A methionine on an exposed helix marks this site, next to a threonine-rich strand. The target is an Lrp/AsnC family transcriptional regulator from a Candidatus Bathyarchaeota archaeon, and the binder is an 80-residue minibinder.

Target sequence: MAKKTRKDITSELDEIDREILSILKRNARTSLSDISIEVGLSSPSISDRIMKLEKMGLIRGYTLVMDYRKLGLGITAFVGVTLEHPQCCRGDVVKELVKIPQITEGHFTDGEEDMLVKVVTEDTASLMEILAKITSINGVNRTKTTIVLSTPIDSRSPEKTL

Starting binder: GELTVEEALARFAESGDEASLVEERRPDGSWSIVFRYRDGRKPITIEFSAPDDEELRRRARQLALELAAHAAERAARRRR

Predicted starting complex, target first:
Amino acid sequence: MAKKTRKDITSELDEIDREILSILKRNARTSLSDISIEVGLSSPSISDRIMKLEKMGLIRGYTLVMDYRKLGLGITAFVGVTLEHPQCCRGDVVKELVKIPQITEGHFTDGEEDMLVKVVTEDTASLMEILAKITSINGVNRTKTTIVLSTPIDSRSPEKTL
Amino acid sequence: GELTVEEALARFAESGDEASLVEERRPDGSWSIVFRYRDGRKPITIEFSAPDDEELRRRARQLALELAAHAAERAARRRR
């Protein structure tokens, strides 16, 4: 996929596209009919624009923002992973990490650890099993886990993203 | 029952593994609890850090002790 600069993507959006995105940022369940009323275009025209925004890769998808503790997933942790050979092991380690369903995010970082992964799981016993799976991956040297005690700010869009 | 720090560390000693659980209070009133052990030969560190908040500290100690107990049990199973 060709990499686009922020400037290229921004120049492809008109004011209607920006208004549609603003509405969906407030509530992604807003109906085409309600968007049509607010924007002043037909529902099919709105649908076409949303499809364009999806094909451009600006809208990457839709998901639920959930309270995982109510589902019995009471442990959130960030696991820093140090690789034995960062230059040659990254791809293979990622392939193994994606097989662990409790890993919700994975990042290469600049610091003491080579990767930072987010784990959401039931309890401490489950966390220990996940840590054992991570350490068993060829290419993983050591881990450092920071347990989340609270999350006063959670998943949200950055201000002034449009 | 619930394990103490000494009991969890003693289980590691029985299996021949080294582990530590250290609580530290910082000058600004914040604190940390750091549990270090090995899974096989690979070092594992688990850290809790929070401001001066008694409820968060108590919860972190509870979780740290649970993790230490689970780690000791896993180490014992690997030695069988």

The binder's third strand pairs with the target's backbone at Thr143, Thr145 and Ile147, while its second helix lies against the methionine, Met128. All structures and binding outcomes here are computed, not measured. Each trial makes substitutions in the running best, initially the starting binder.

## Trial 1: Ile46Phe

Binder Ile46, on the pairing strand, rests against target Leu131 and Ile147. What does the larger ring of Ile46Phe do?

Predicted binding is essentially unchanged, so isoleucine stays. The ring also reaches target Met128 and Thr145, but binder Ile44 leaves target Thr135 and a backbone hydrogen bond to target Ile147 disappears. These effects may cancel.

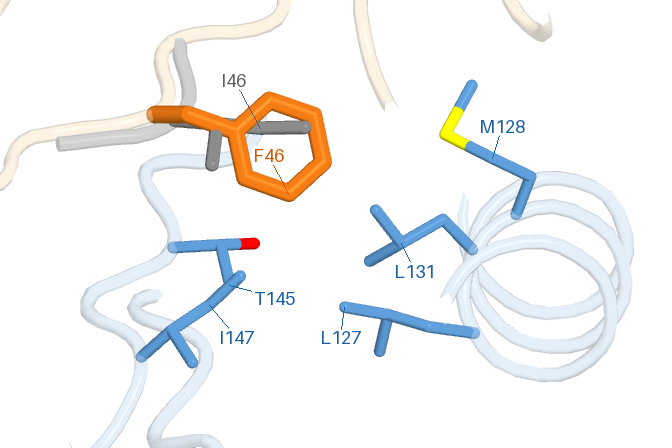
Ile46Phe near target Met128, Leu131 and Ile147, with the old side chain gray, the new one orange and target residues blue. Each close-up shows one of several predicted models, with close polar atoms joined by dashes; the discussion ignores those that don't recur across predictions.

## Trial 2: Arg59Glu

Arg59, in the binder's second helix, hydrogen-bonds to the backbone of target Leu149. Does reversing its charge with Arg59Glu matter?

The computed effect is neutral, and arginine is retained. Glutamate makes no lasting target contact, which suggests that the hydrogen bond contributes little.

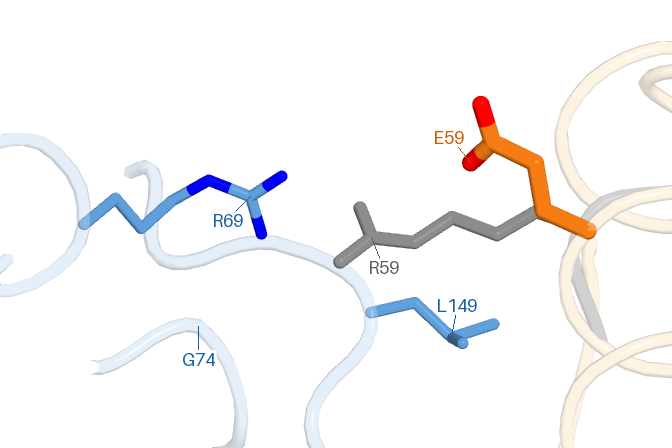
Arg59Glu with target Arg69, Gly74 and Leu149.

## Trial 3: Lys42Arg

Binder Lys42, on the pairing strand, hydrogen-bonds to the backbone of target Thr135, Ile137 and Val140. How does Lys42Arg, which keeps the charge, compare?

It gives a predicted loss and is dropped. The arginine cannot be placed reliably. Its flat guanidinium group may fit poorly where lysine's compact ammonium group meets several carbonyls at a helix end.

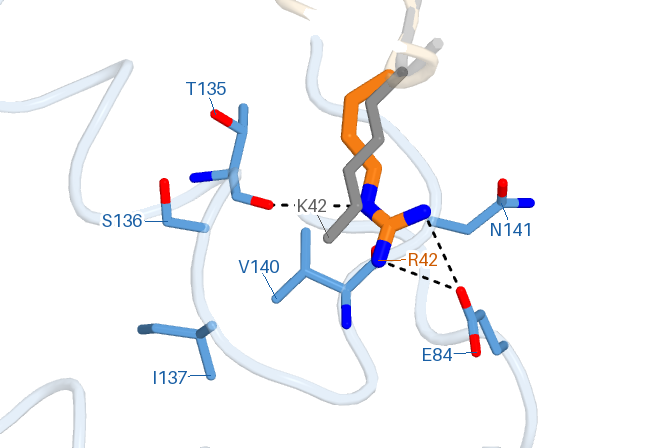
Lys42Arg with target Thr135, Ile137 and Val140.

## Trial 4: Phe48Ala

Further along that strand, binder Phe48 leans on target Ile147. What follows when Phe48Ala removes the ring?

Predicted binding is improved, making this the running best. Alanine still touches Ile147, binder Leu67 now reaches target Leu127 and Ile147, and binder Glu47 settles against target Lys144. The ring may have kept its neighbors from seating closely.

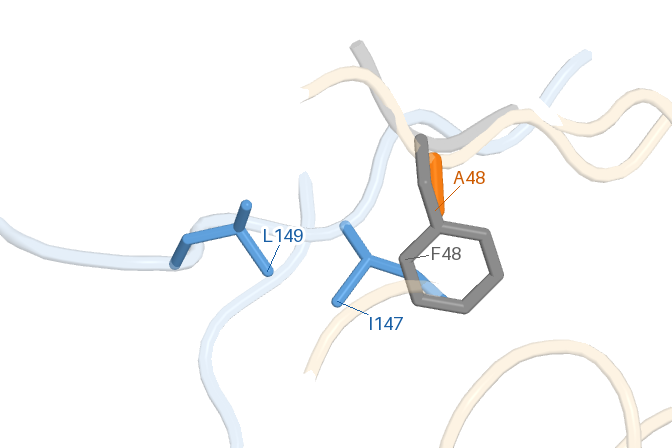
Phe48Ala with target Ile147 and Leu149.

## Trial 5: Glu47Gln+Ala60Ser

The binder's strand residue Glu47 forms a salt bridge with target Lys144, and its helix residue Ala60 touches target Leu149. How does Glu47Gln+Ala60Ser fare?

The pair is computed to be unfavorable and is discarded. Glutamine hydrogen-bonds to Lys144, serine still meets Leu149, and binder Leu63 gains target Ile75. The cost could lie in the missing salt bridge or in a hydroxyl beside a nonpolar side chain.

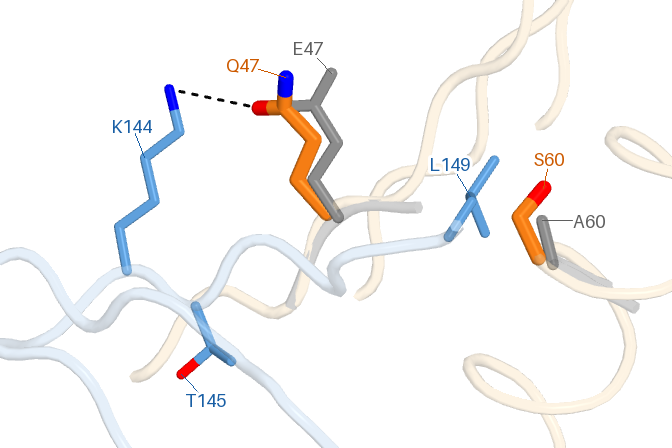
Glu47Gln+Ala60Ser with target Lys144, Thr145 and Leu149.

## Trial 6: Glu47Gln

What happens when Glu47Gln alone removes the charge that pairs with target Lys144?

Predicted binding holds level, and the running best stands. Glutamine keeps the backbone pairing and hydrogen-bonds to target Thr146. The salt bridge seems replaceable, which points to Ala60Ser as the likely cause of the previous loss.

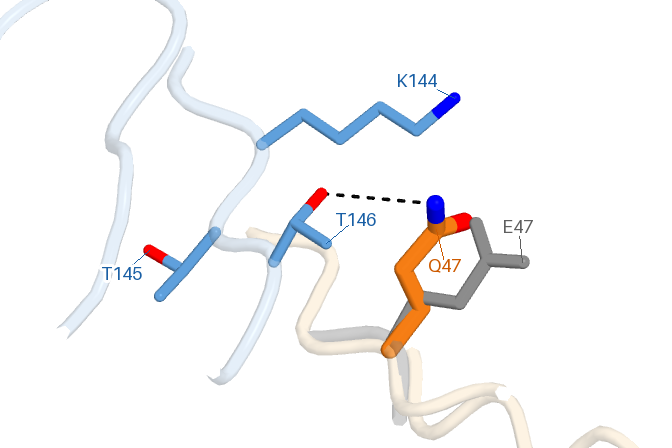
Glu47Gln with target Lys144, Thr145 and Thr146.

## Trial 7: Glu47Gln+Ser49Gly+His70Phe

Binder Ser49, on the strand with Glu47, grazes target Leu149. In the binder's second helix, His70 hydrogen-bonds to target Thr124 and touches Ala125 and Met128. What comes of Glu47Gln+Ser49Gly+His70Phe?

Predicted binding is reduced, so none is kept. Glutamine again finds target Thr146, and glycine remains peripheral. Phenylalanine preserves histidine's packing but cannot make its hydrogen bond. That loss, or a strand loosened by glycine, may be responsible.

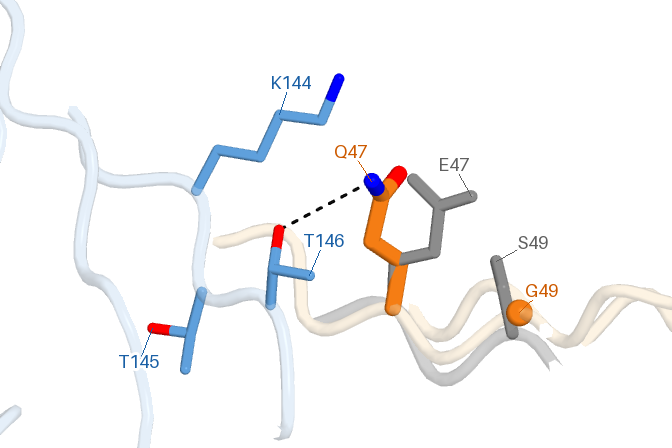
Glu47Gln+Ser49Gly with target Lys144, Thr145 and Thr146.

## Trial 8: Thr45Leu+Ser49Trp

Binder Thr45 pairs with target Thr143 and Thr145 and lies against Lys144, while binder Ser49 hardly reaches target Leu149. How does the strand respond to Thr45Leu+Ser49Trp?

The result is a predicted loss, and both are dropped. Neither larger side chain adds a contact, and binder Glu47 stops packing against Lys144. Losing threonine's strand-favoring branched shape may matter, but the two substitutions are not separated.

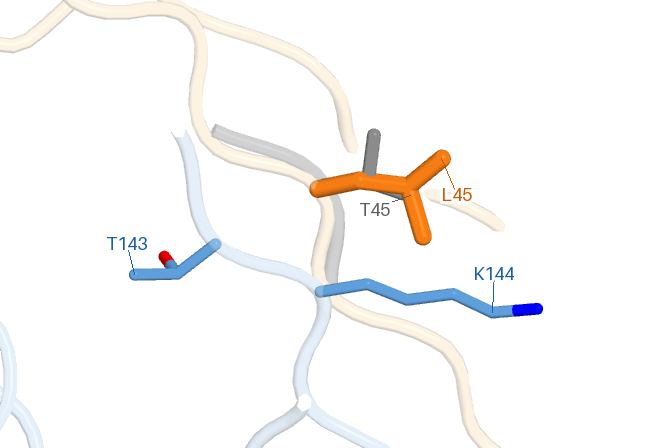
Thr45Leu with target Thr143 and Lys144.

## Trial 9: Glu47Gln+Ala64Ile

Ala64, in the binder's second helix, only brushes target Ile147, and binder Glu47 still bridges to target Lys144. What does Glu47Gln+Ala64Ile do?

It brings a predicted gain and becomes the running best. Glutamine bonds to target Thr146, binder Ile46 gains target Thr145, and binder Arg74 shifts from target Ala132 to Met128. Since Glu47Gln alone is neutral, Ala64Ile probably makes the difference. It has no stable target contact, so it may act through packing within the binder.

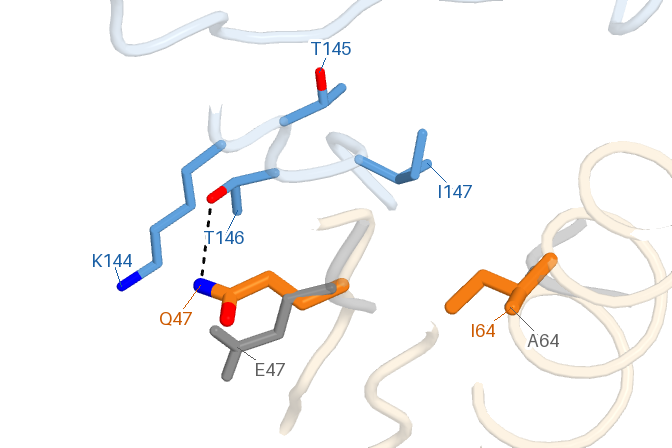
Glu47Gln+Ala64Ile with target Lys144, Thr146 and Ile147.

## Trial 10: Lys42Glu

Binder Lys42 now hydrogen-bonds to the backbone of target Thr135 and Val140. What is the effect of the charge reversal Lys42Glu?

It is computed to be unfavorable, so lysine remains. Glutamate merely skims target Asn141. A carboxylate cannot donate hydrogen bonds to carbonyls, and the earlier arginine result suggests that donor shape matters too.

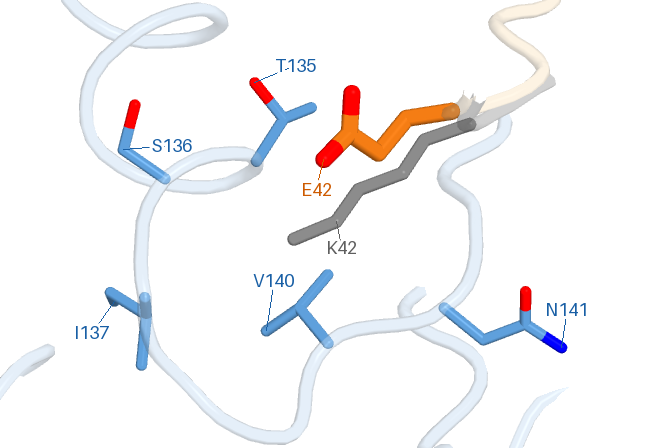
Lys42Glu with target Thr135, Val140 and Asn141.

## Trial 11: Glu66Asp+Leu67Arg

On the binder's second helix, Glu66 hydrogen-bonds to target Thr124, and Leu67 covers target Thr124, Leu127 and Met128. Where does Glu66Asp+Leu67Arg lead?

A large predicted loss rules the pair out. Neither new side chain has a dependable modelled position. Arginine plausibly puts charge into a nonpolar patch, and aspartate may be too short for Thr124, but their shares are unknown.

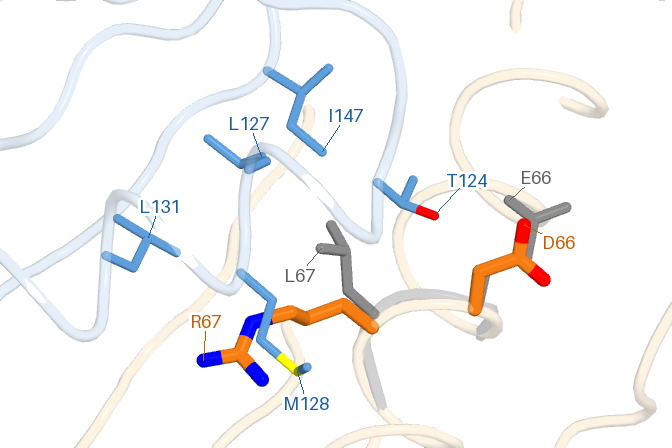
Glu66Asp+Leu67Arg with target Thr124, Leu127 and Met128.

## Trial 12: Pro43Tyr+Glu66Tyr+His70Trp

The binder's strand residue Pro43 touches target Arg142 and pairs with Thr143, while binder Glu66 and His70 both hydrogen-bond to target Thr124. What do the large aromatics of Pro43Tyr+Glu66Tyr+His70Trp bring?

Predicted binding is sharply reduced, and the set is discarded. The new residues' placements are too uncertain for contacts to explain this. Crowding and lost hydrogen bonds around Thr124 are possibilities.

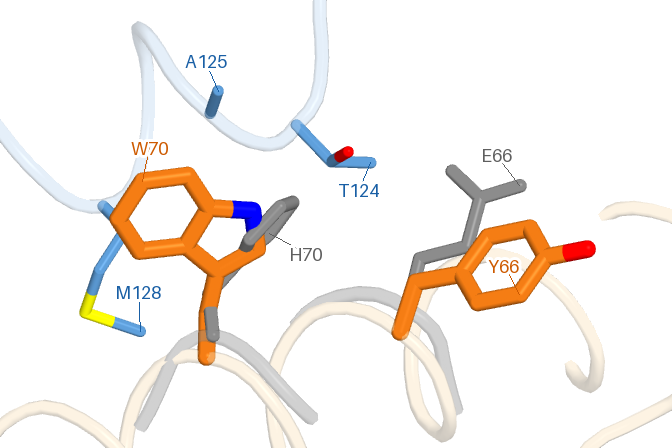
Glu66Tyr+His70Trp with target Thr124, Ala125 and Met128.

## Trial 13: Leu21Ile+Ile44Val+Glu55Ala

Binder Ile44, on the pairing strand, touches target Thr135. Leu21 in the binder's first strand and Glu55 in its second helix have no persistent target contact. How does Leu21Ile+Ile44Val+Glu55Ala compare?

The combination is computed to be favorable and becomes the running best. Valine only grazes target Thr135 and Thr143, the other two stay off the interface, and binder Lys42 loses its packing against target Asn141. These contacts do not explain the gain. Better strand and helix preferences might, though no single substitution can be credited.

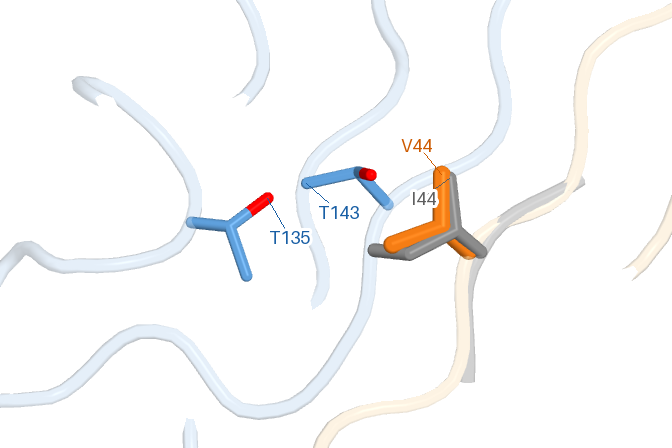
Ile44Val with target Thr135 and Thr143.

## Trial 14: Ala8Ile

Ala8 sits in the binder's first helix, away from the target. Does Ala8Ile make a difference?

Predicted binding is about the same, and alanine stays. Isoleucine does not engage the target either. Binder Leu67 regains target Ile147 as binder Tyr37 leaves target Met128, perhaps an even exchange.

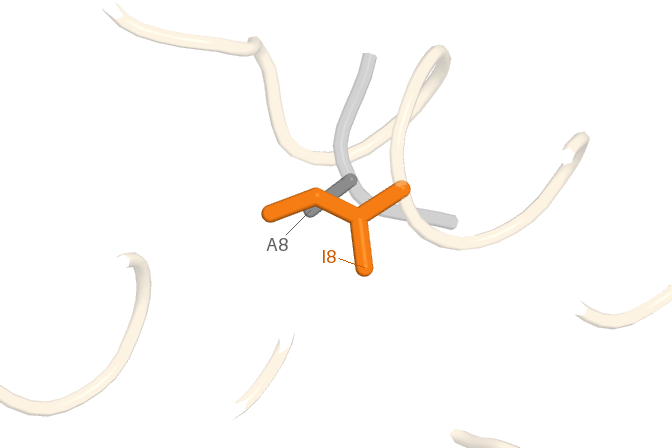
Ala8Ile, with no target residue near enough to draw.

## Trial 15: Ser49Gly

Binder Ser49 still makes only glancing contact with target Leu149. What does Ser49Gly do by itself?

There is no clear predicted change, so serine is retained. Glycine is just as marginal at the interface. Although the background differs, this suggests that His70Phe accounts for the loss in trial 7.

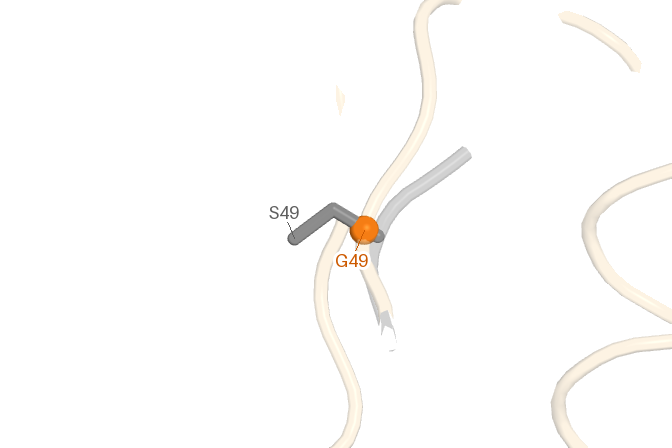
Ser49Gly, with no target residue within drawing range.

## Trial 16: Tyr37Ile+Lys42Trp+Arg74Ile

Tyr37 in the binder's second strand and Arg74 in its second helix both touch target Met128. Binder Lys42 bonds to the backbone of target Thr135, Ile137 and Val140. What results from Tyr37Ile+Lys42Trp+Arg74Ile?

The set is computed to be strongly unfavorable and is not kept. Binder Ile37 loses the target, while tryptophan lies against target Met128, Ala132 and Thr135 and hydrogen-bonds to the last. Binder Ile74 adds target Glu129 and Ala132, and binder Arg77 forms a salt bridge with Glu129. The new contacts apparently cannot replace lysine's backbone bonds and tyrosine's packing, though the blame cannot be divided.

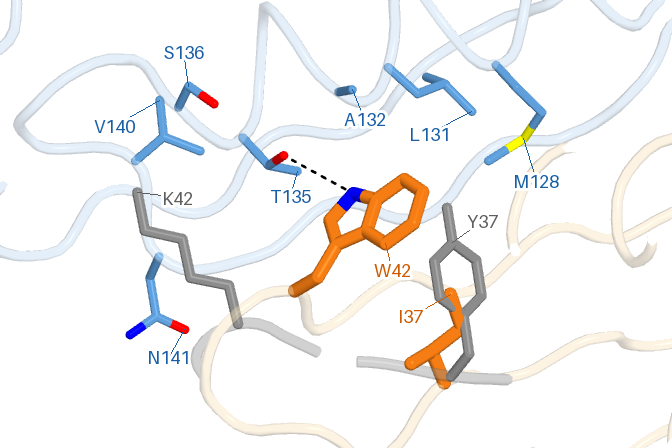
Tyr37Ile+Lys42Trp with target Met128, Ala132, Thr135 and Val140.

## What the target wants

The overall best design comes from trial 13. It carries Leu21Ile+Ile44Val+Glu47Gln+Phe48Ala+Glu55Ala+Ala64Ile and shows a large predicted gain over the start.

Final binder: GELTVEEALARFAESGDEASIVEERRPDGSWSIVFRYRDGRKPVTIQASAPDDEALRRRARQLILELAAHAAERAARRRR

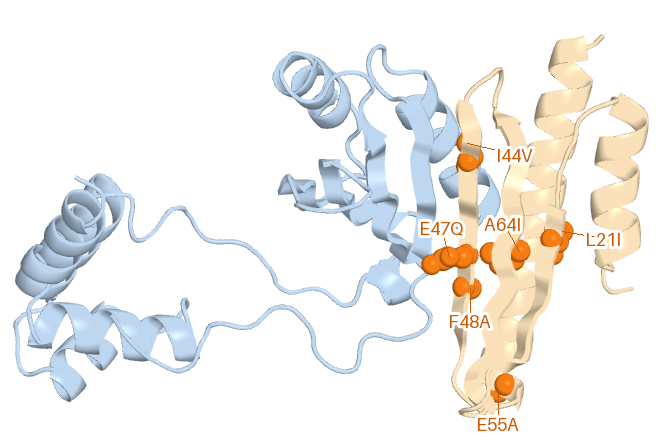
The final complex, with the target pale blue, the binder pale orange and side chains that differ from the start as orange spheres.

The predictions favor a binder strand whose positions 43, 45 and 47 pair with the backbone of target Thr143, Thr145 and Ile147. Along that strand, they favor lysine at 42 for the target's backbone carbonyls and alanine over phenylalanine at 48. They accept isoleucine or phenylalanine at 46, and glutamate or glutamine at 47.

On the binder's second helix, they favor alanine at 60 beside target Leu149, isoleucine at 64, and nonpolar leucine at 67 against target Leu127 and Met128. Glutamate at 66 and histidine at 70 supply the hydrogen bonds to target Thr124.

The predictions argue against replacing binder Lys42, even with arginine. Less certainly, since these substitutions come in groups, they also disfavor a hydroxyl at 60, a charge at 67, added bulk at 45 and 49 together, and larger aromatics in place of the polar partners of target Thr124.